# Mutating a minibinder against ribosomal protein uL23

The target is uL23, a protein of the large ribosomal subunit that sits near the exit of the peptide tunnel.

Target sequence: MEIIIKPVLTEKMTALTDKQRKVAFIVAKEANKIEIKKAVEAMYGVNVLAVNTQRYQGTAKSRYTKAGVISGRTNSFKKAIVTLAEGDSIDFFSNI

Its site combines strands carrying K6, A24, I26, F77 and K79 with loops carrying L9 and F93, beside a helix bearing E11, M13 and T14. The 66-residue binder meets it with helices 1 and 3.

Starting binder: SQEEGELFLFIADLQDAMLAAARRSGGSRAAIRRAYLRKRRQAPARFDREVRRNYLLFLRVWYAQQ

Here is the predicted structure of the unmutated complex.
């Protein structure tokens, strides 16, 4: 299972990155904070001091199949805000 | 909020498109702009300001790293 899907750079996060060394990622919905920390440290060679997560609900969606109705959600995801150690940074455009 | 999540996902898609265009074109500003304009047309109007701001941010970051 791939834990880190991709980093996301926003204007708001640029300010947080400069001031508080925080970087945003889209991560697997099932990933916990310990898994995310380890994955980011391994992938980018940085030291992670904290991870905060937020789950976004998607839109409920139903499909008809021969076996019956399948229900699920679309566009749901988990956002992780990762705090890096002093002096560490992530290059958003080299590893994507 | 649901709207925050929608914007965040759209920004992620926008960045993928601009990055792919930049890599395919060797950093052509015109190619990046075309990708941005294509994606902007898909966004709800309420996101226009943030989408444009993210385009300008992408340009700043991409060229600072080249």
């Amino acid at each position: 299972m791939e834990i880190i899907i991709k980093p996301v750079l926003t204007e708001k996060m640029t300010a947080l990155t400069d001031k508080q060394r925080k970087v945003a990622f889209i991560v697997a919905k099932e990933a916990n904070k310990i898994e995310i920390k380890k994955a980011v440290e391994a992938m980018y060679g940085v030291n992670v001091l904290a991870v905060n997560t937020q789950r976004y609900q998607g839109t409920a969606k139903s499909r008809y199949t021969k076996a019956g109705v399948i229900s699920g959600r679309t566009n749901s995801f988990k956002k992780a805000i990762v705090t890096l150690a002093e002096g560490d940074s992530i290059d958003f455009f080299s590893n994507i | 909020s649901q709207e925050e999540g929608e914007l965040f996902l759209f920004i992620a898609d926008l960045q993928d498109a601009m990055l792919a265009a930049a890599r395919r074109s060797g950093g052509s500003r015109a190619a990046i702009r075309r990708a941005y304009l294509r994606k902007r047309r898909q966004a709800p109007a309420r996101f226009d300001r943030e989408v444009r701001r993210n385009y300008l941010l992408f340009l700043r970051v991409w060229y600072a790293q080249q």

All structures and binding effects here are computed, not measured. Each candidate is built on the current lead, initially the starting binder, and compared with it. Mutations always refer to the binder.

## L57→N

L57, on helix 3, rests against target L9, T10 and E11. Does L57→N hurt binding?

Result: No, it is predicted to be essentially neutral, so the lead stays. N57 keeps the E11 contact and hydrogen-bonds to target T14, perhaps offsetting the lost packing.

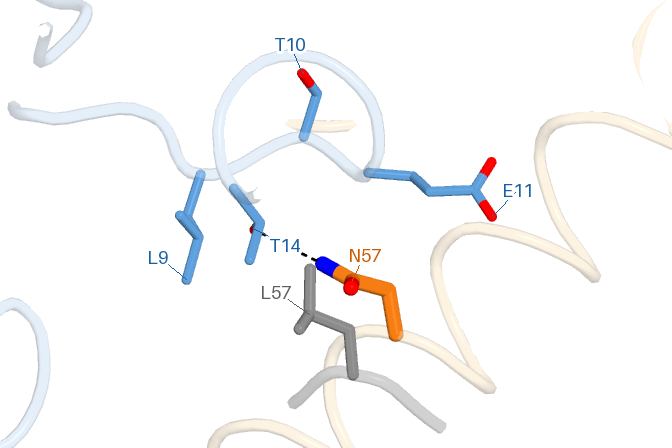
L57→N beside target L9, T10, E11 and T14, with the old side chain gray, the new one orange and target residues blue. Here and below, any dashes link polar atoms that lie close in one sampled model; only those that persist from model to model count as bonds in the text.

## L9→F + A12→W + R23→T

On helix 1, L9 touches target N75 and F77, A12 grazes K6, V8 and I26, and R23 skims the F93 loop. Does this trio make a better binder?

Result: No, a far worse one in the model, with no reliable placement on the target. Crowding from two new rings is one possibility.

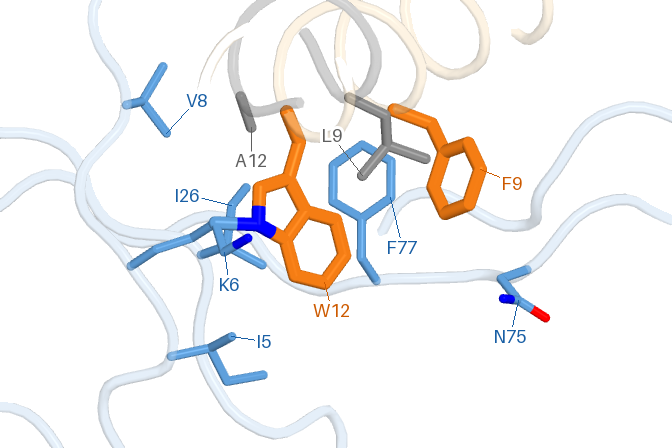
L9→F and A12→W near target V8, I26, N75 and F77.

## L9→V + A12→V + R23→I

Are β-branched residues at those same three positions expected to enhance affinity or reduce it?

Result: They are expected to reduce it, and the binding mode becomes uncertain. Such residues generally suit helices poorly, but no single mutation can be blamed.

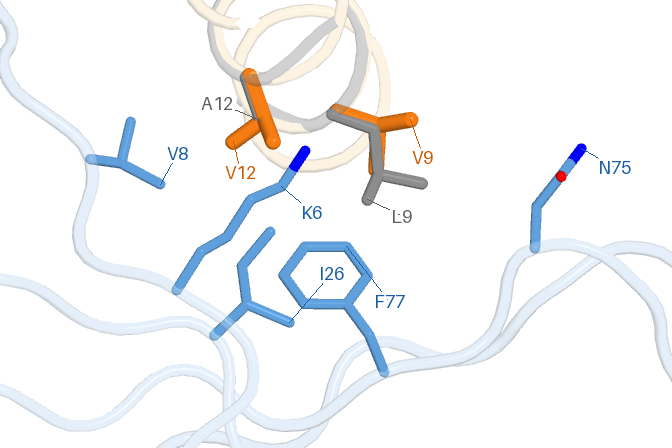
L9→V and A12→V, laid onto the earlier design's pose, near target V8, I26, N75 and F77.

## V61→D + Q65→E

On helix 3, V61 contacts target L9 and F93, while Q65 hydrogen-bonds to target D91. How does this acidic pair compare with the current lead?

Result: Its predicted affinity falls far short, without a dependable pose. D61 would put charge against hydrophobic residues, and E65 might repel D91.

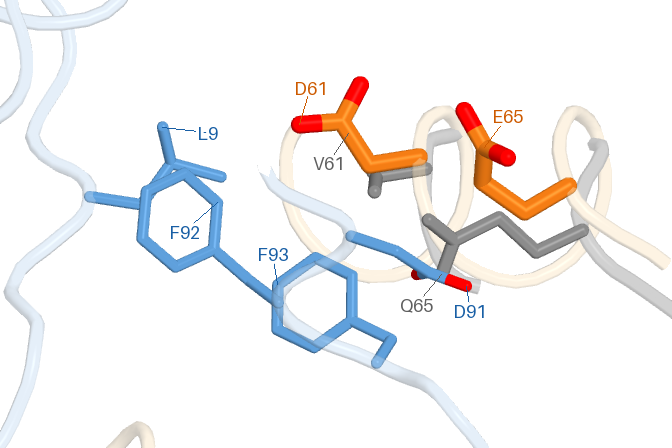
V61→D and Q65→E near target L9, D91 and F93.

## Q15→K

Q15, on helix 1, lies against target L9 and hydrogen-bonds to its backbone. Does lysine here hurt binding?

Result: Yes, predicted binding suffers badly, and the model cannot settle on a pose. Lysine probably cannot reproduce the amide's backbone bond.

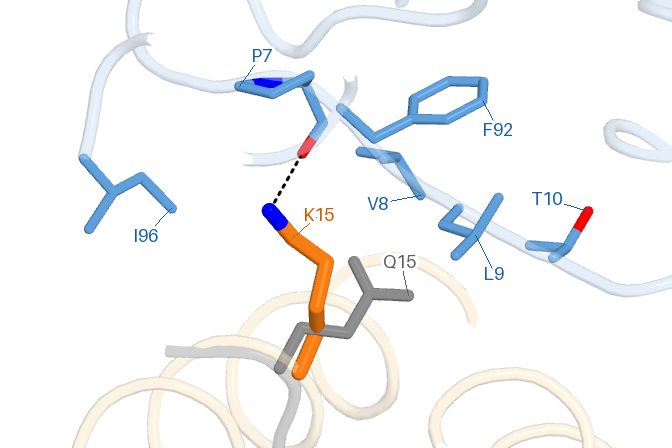
Q15→K beside target V8, L9 and T10.

## A12→F + W62→L

A12 lies just off target K6, V8 and I26, and W62, on helix 3, leans on target F93. Do these mutations improve the binder?

Result: No, it is modelled as far worse, with no trustworthy pose. Added bulk at 12 or the lost ring at 62 could be responsible.

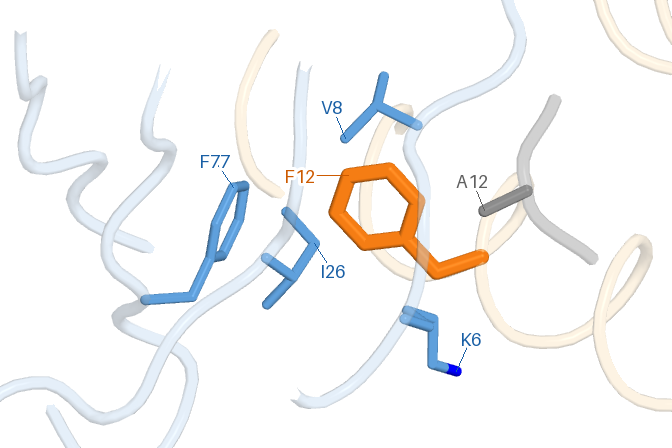
A12→F, from the double mutant, near target K6, V8, I26 and F77.

## A12→F

Is A12→F alone, facing the same target residues, expected to raise or lower affinity?

Result: It is expected to lower it, again leaving the pose unclear. Position 12 seems short of room, and the milder loss suggests W62→L carries its own cost.

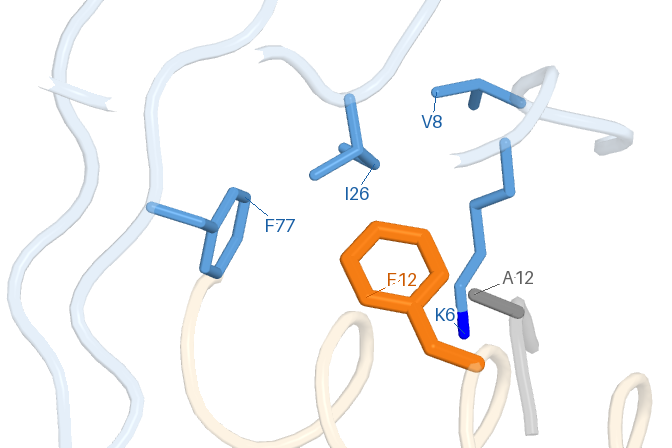
A12→F alone near target K6, V8, I26 and F77.

## F58→R + V61→D

F58 and V61, on helix 3, both touch target F93, and V61 also meets target L9. How does this charged pair measure up?

Result: It falls short of the lead in predicted affinity. R58 hydrogen-bonds to target T14 and the L9 backbone, but D61 finds no stable partner. The new bonds apparently cannot replace the hydrophobic cover over F93.

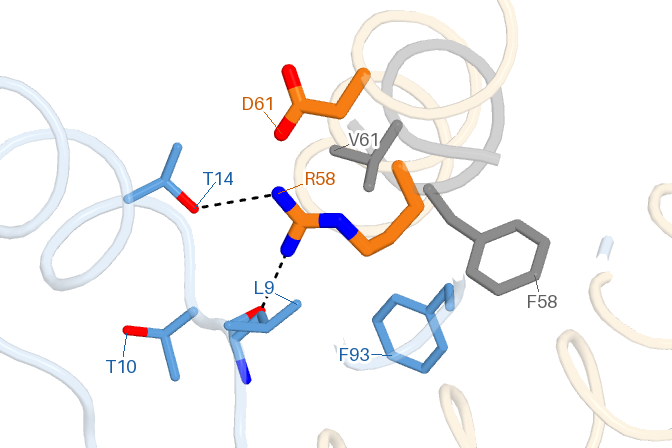
F58→R and V61→D near target L9, T14 and F93.

## R53→Q

R53, on helix 3, only brushes target E11. Does R53→Q weaken binding?

Result: No, the prediction is essentially unchanged, and the lead stays. Q53 settles against E11, suggesting that a positive charge is dispensable here.

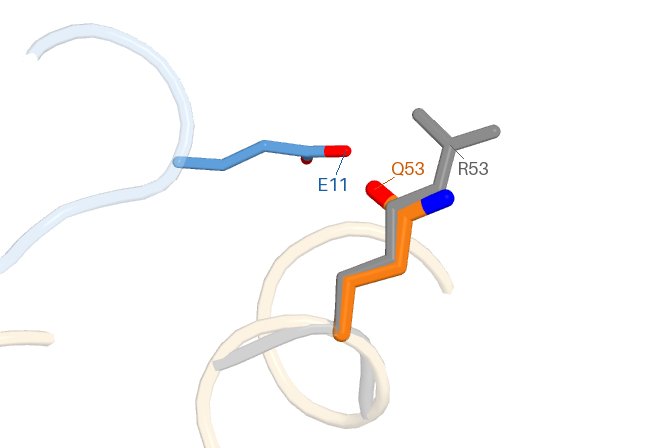
R53→Q beside target E11, with the old binder laid onto the new pose.

## F58→W

F58 sits against target F93. Does tryptophan make this a better binder?

Result: Yes, the model says it does, and this candidate becomes the current lead. W58 reaches both target L9 and F93, although binder Q65 loses its hydrogen bond to D91. The larger ring likely covers the hydrophobic patch more fully.

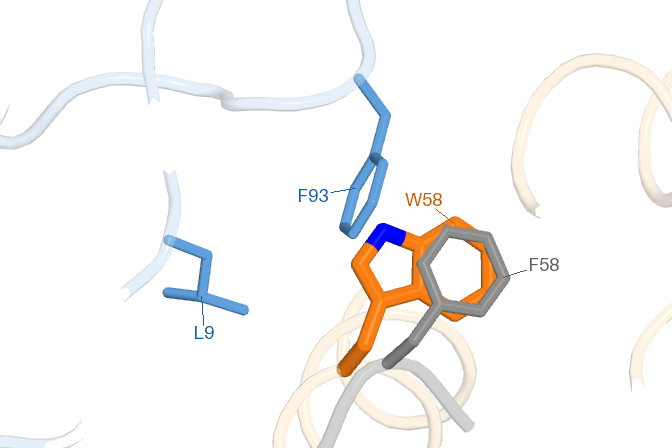
F58→W beside target L9 and F93.

## F8→Y + W58→T

F8, on helix 1, nestles among target V8, A24, I26, F77 and K79, while W58 spans target L9 and F93. Should this pair enhance or reduce affinity?

Result: A large reduction is expected, with no convincing pose. Tyrosine may bury a hydroxyl in a greasy pocket, while threonine gives up the ring at 58. Either could matter.

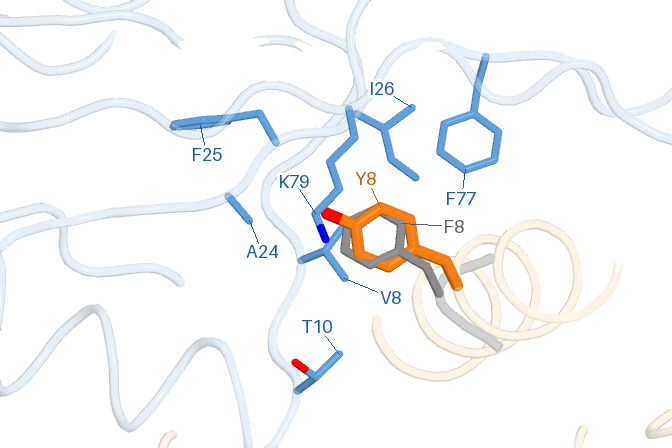
F8→Y near target V8, A24, I26, F77 and K79.

## G5→K + Q65→I

G5, early in helix 1, lies near target Y56 and F77, and Q65 now contacts target F93. How does this candidate compare?

Result: It trails the lead badly in predicted affinity, and its placement is unresolved. Lysine may not fit where glycine does, but the two effects cannot be separated.

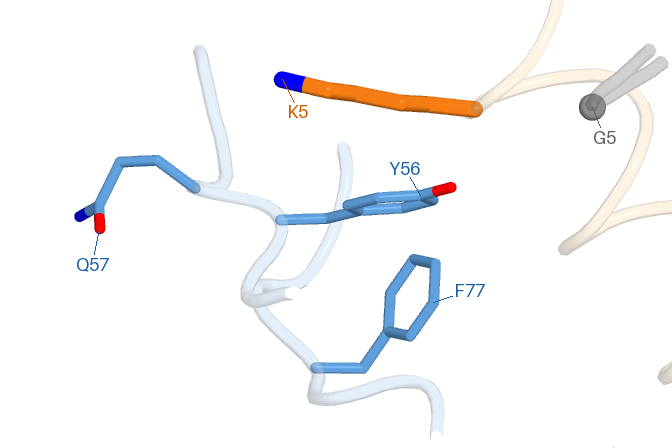
G5→K near target Y56, Q57 and F77.

## Q2→L + L19→F + W62→F

On helix 1, Q2 grazes target Q57 and G58. L19, further along, and W62, on helix 3, both touch target F93. Does changing all three hurt binding?

Result: No, it is predicted to help, and all three carry forward. L2 contacts target G58, both phenylalanines reach target F93 and I96, and binder Q65 hydrogen-bonds to the I90 and F92 backbone. Broader hydrophobic packing plausibly explains the shared gain.

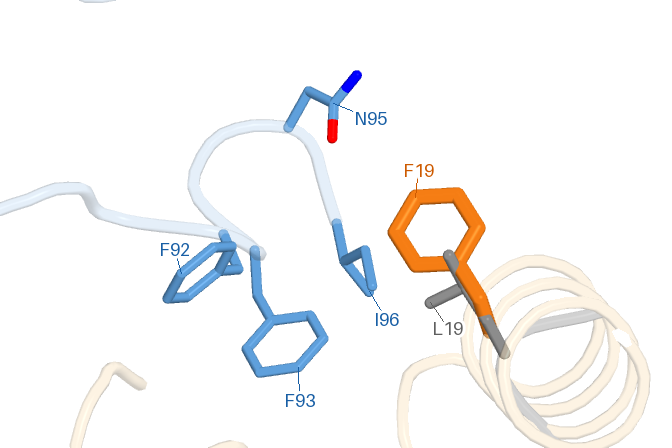
L19→F beside target F92, F93 and I96.

## L57→I + V61→L

On helix 3, L57 now touches target L9 and T10, and V61 touches target L9 and F93. Do these swaps make a better binder?

Result: Yes, by prediction, and both enter the current lead. I57 contacts target E11, L61 adds M13 and T14, and binder F19 gains target L9 and F92. The extra packing may outweigh the loss of Q65's backbone bonds.

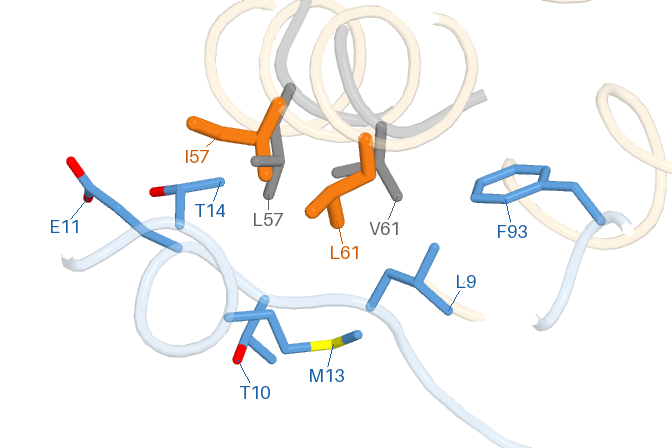
L57→I and V61→L near target L9, E11, M13, T14 and F93.

## L9→V + Q15→N + F19→L

On helix 1, L9 meets target N75 and F77, Q15 bonds to the target L9 backbone, and F19 contacts target L9, F92, F93 and I96. Is shrinking all three expected to raise or lower affinity?

Result: It is expected to lower it sharply, and no clear pose emerges. The shorter side chains may fail to reach their partners.

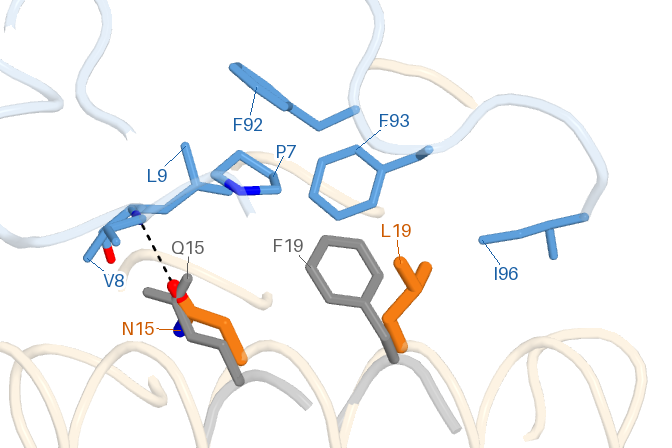
Q15→N and F19→L near target L9, F92, F93 and I96.

## F19→L

F19 touches target L9, F92, F93 and I96. How does leucine there, on its own, compare with the lead?

Result: Its predicted affinity falls short. L19 retains only I96, suggesting that the ring is what bridges the target's two loops.

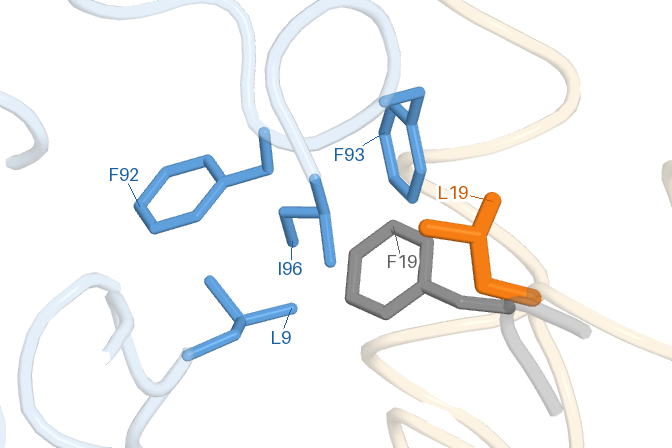
F19→L near target L9, F92, F93 and I96.

## L9→F

Binder L9 rests on target N75 and F77. Does L9→F alone hurt binding?

Result: Yes, modelled binding suffers greatly. F9 keeps both partners, so its own contacts do not explain the drop. Elsewhere, binder E4 loses a hydrogen bond to target Y56, perhaps reflecting a shift in helix 1.

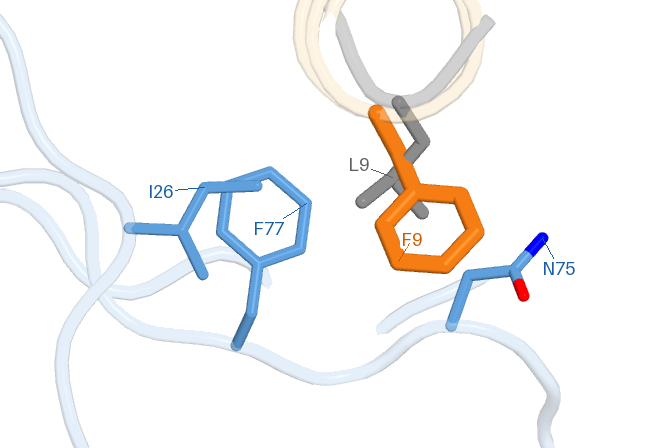
L9→F near target I26, N75 and F77.

## The overall best design

The best design carries Q2→L + L19→F + L57→I + F58→W + V61→L + W62→F. It is predicted to bind far better than the start, with a confidently modelled interface.

Final binder: SLEEGELFLFIADLQDAMFAAARRSGGSRAAIRRAYLRKRRQAPARFDREVRRNYLIWLRLFYAQQ

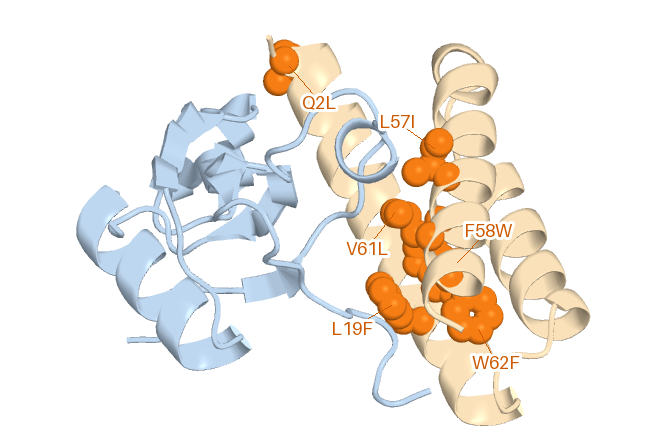
The final complex, with the target pale blue, the binder pale orange and the changed side chains as orange spheres.

## What uL23 wants from a binder

The predictions favor generous hydrophobic cover over target L9, F93 and I96, supplied by aromatic rings at binder positions 19, 58 and 62 and leucine at 61. Support is clearest for F19 and W58, each tested alone.

On helix 1, they favor keeping F8 in the pocket around target V8, I26 and F77, leucine at 9, and a small residue at 12. Q15 provides a backbone hydrogen bond to target L9, as does N54 from helix 3, and D16 pairs with target K6. Positions 53 and 57, near target E11, tolerate neutral polar side chains.

The changes to avoid, going by these predictions, are phenylalanine at 9 or 12, lysine at 15 and leucine at 19. Aspartate at 61 also looks unfavorable, though it appears only alongside other mutations.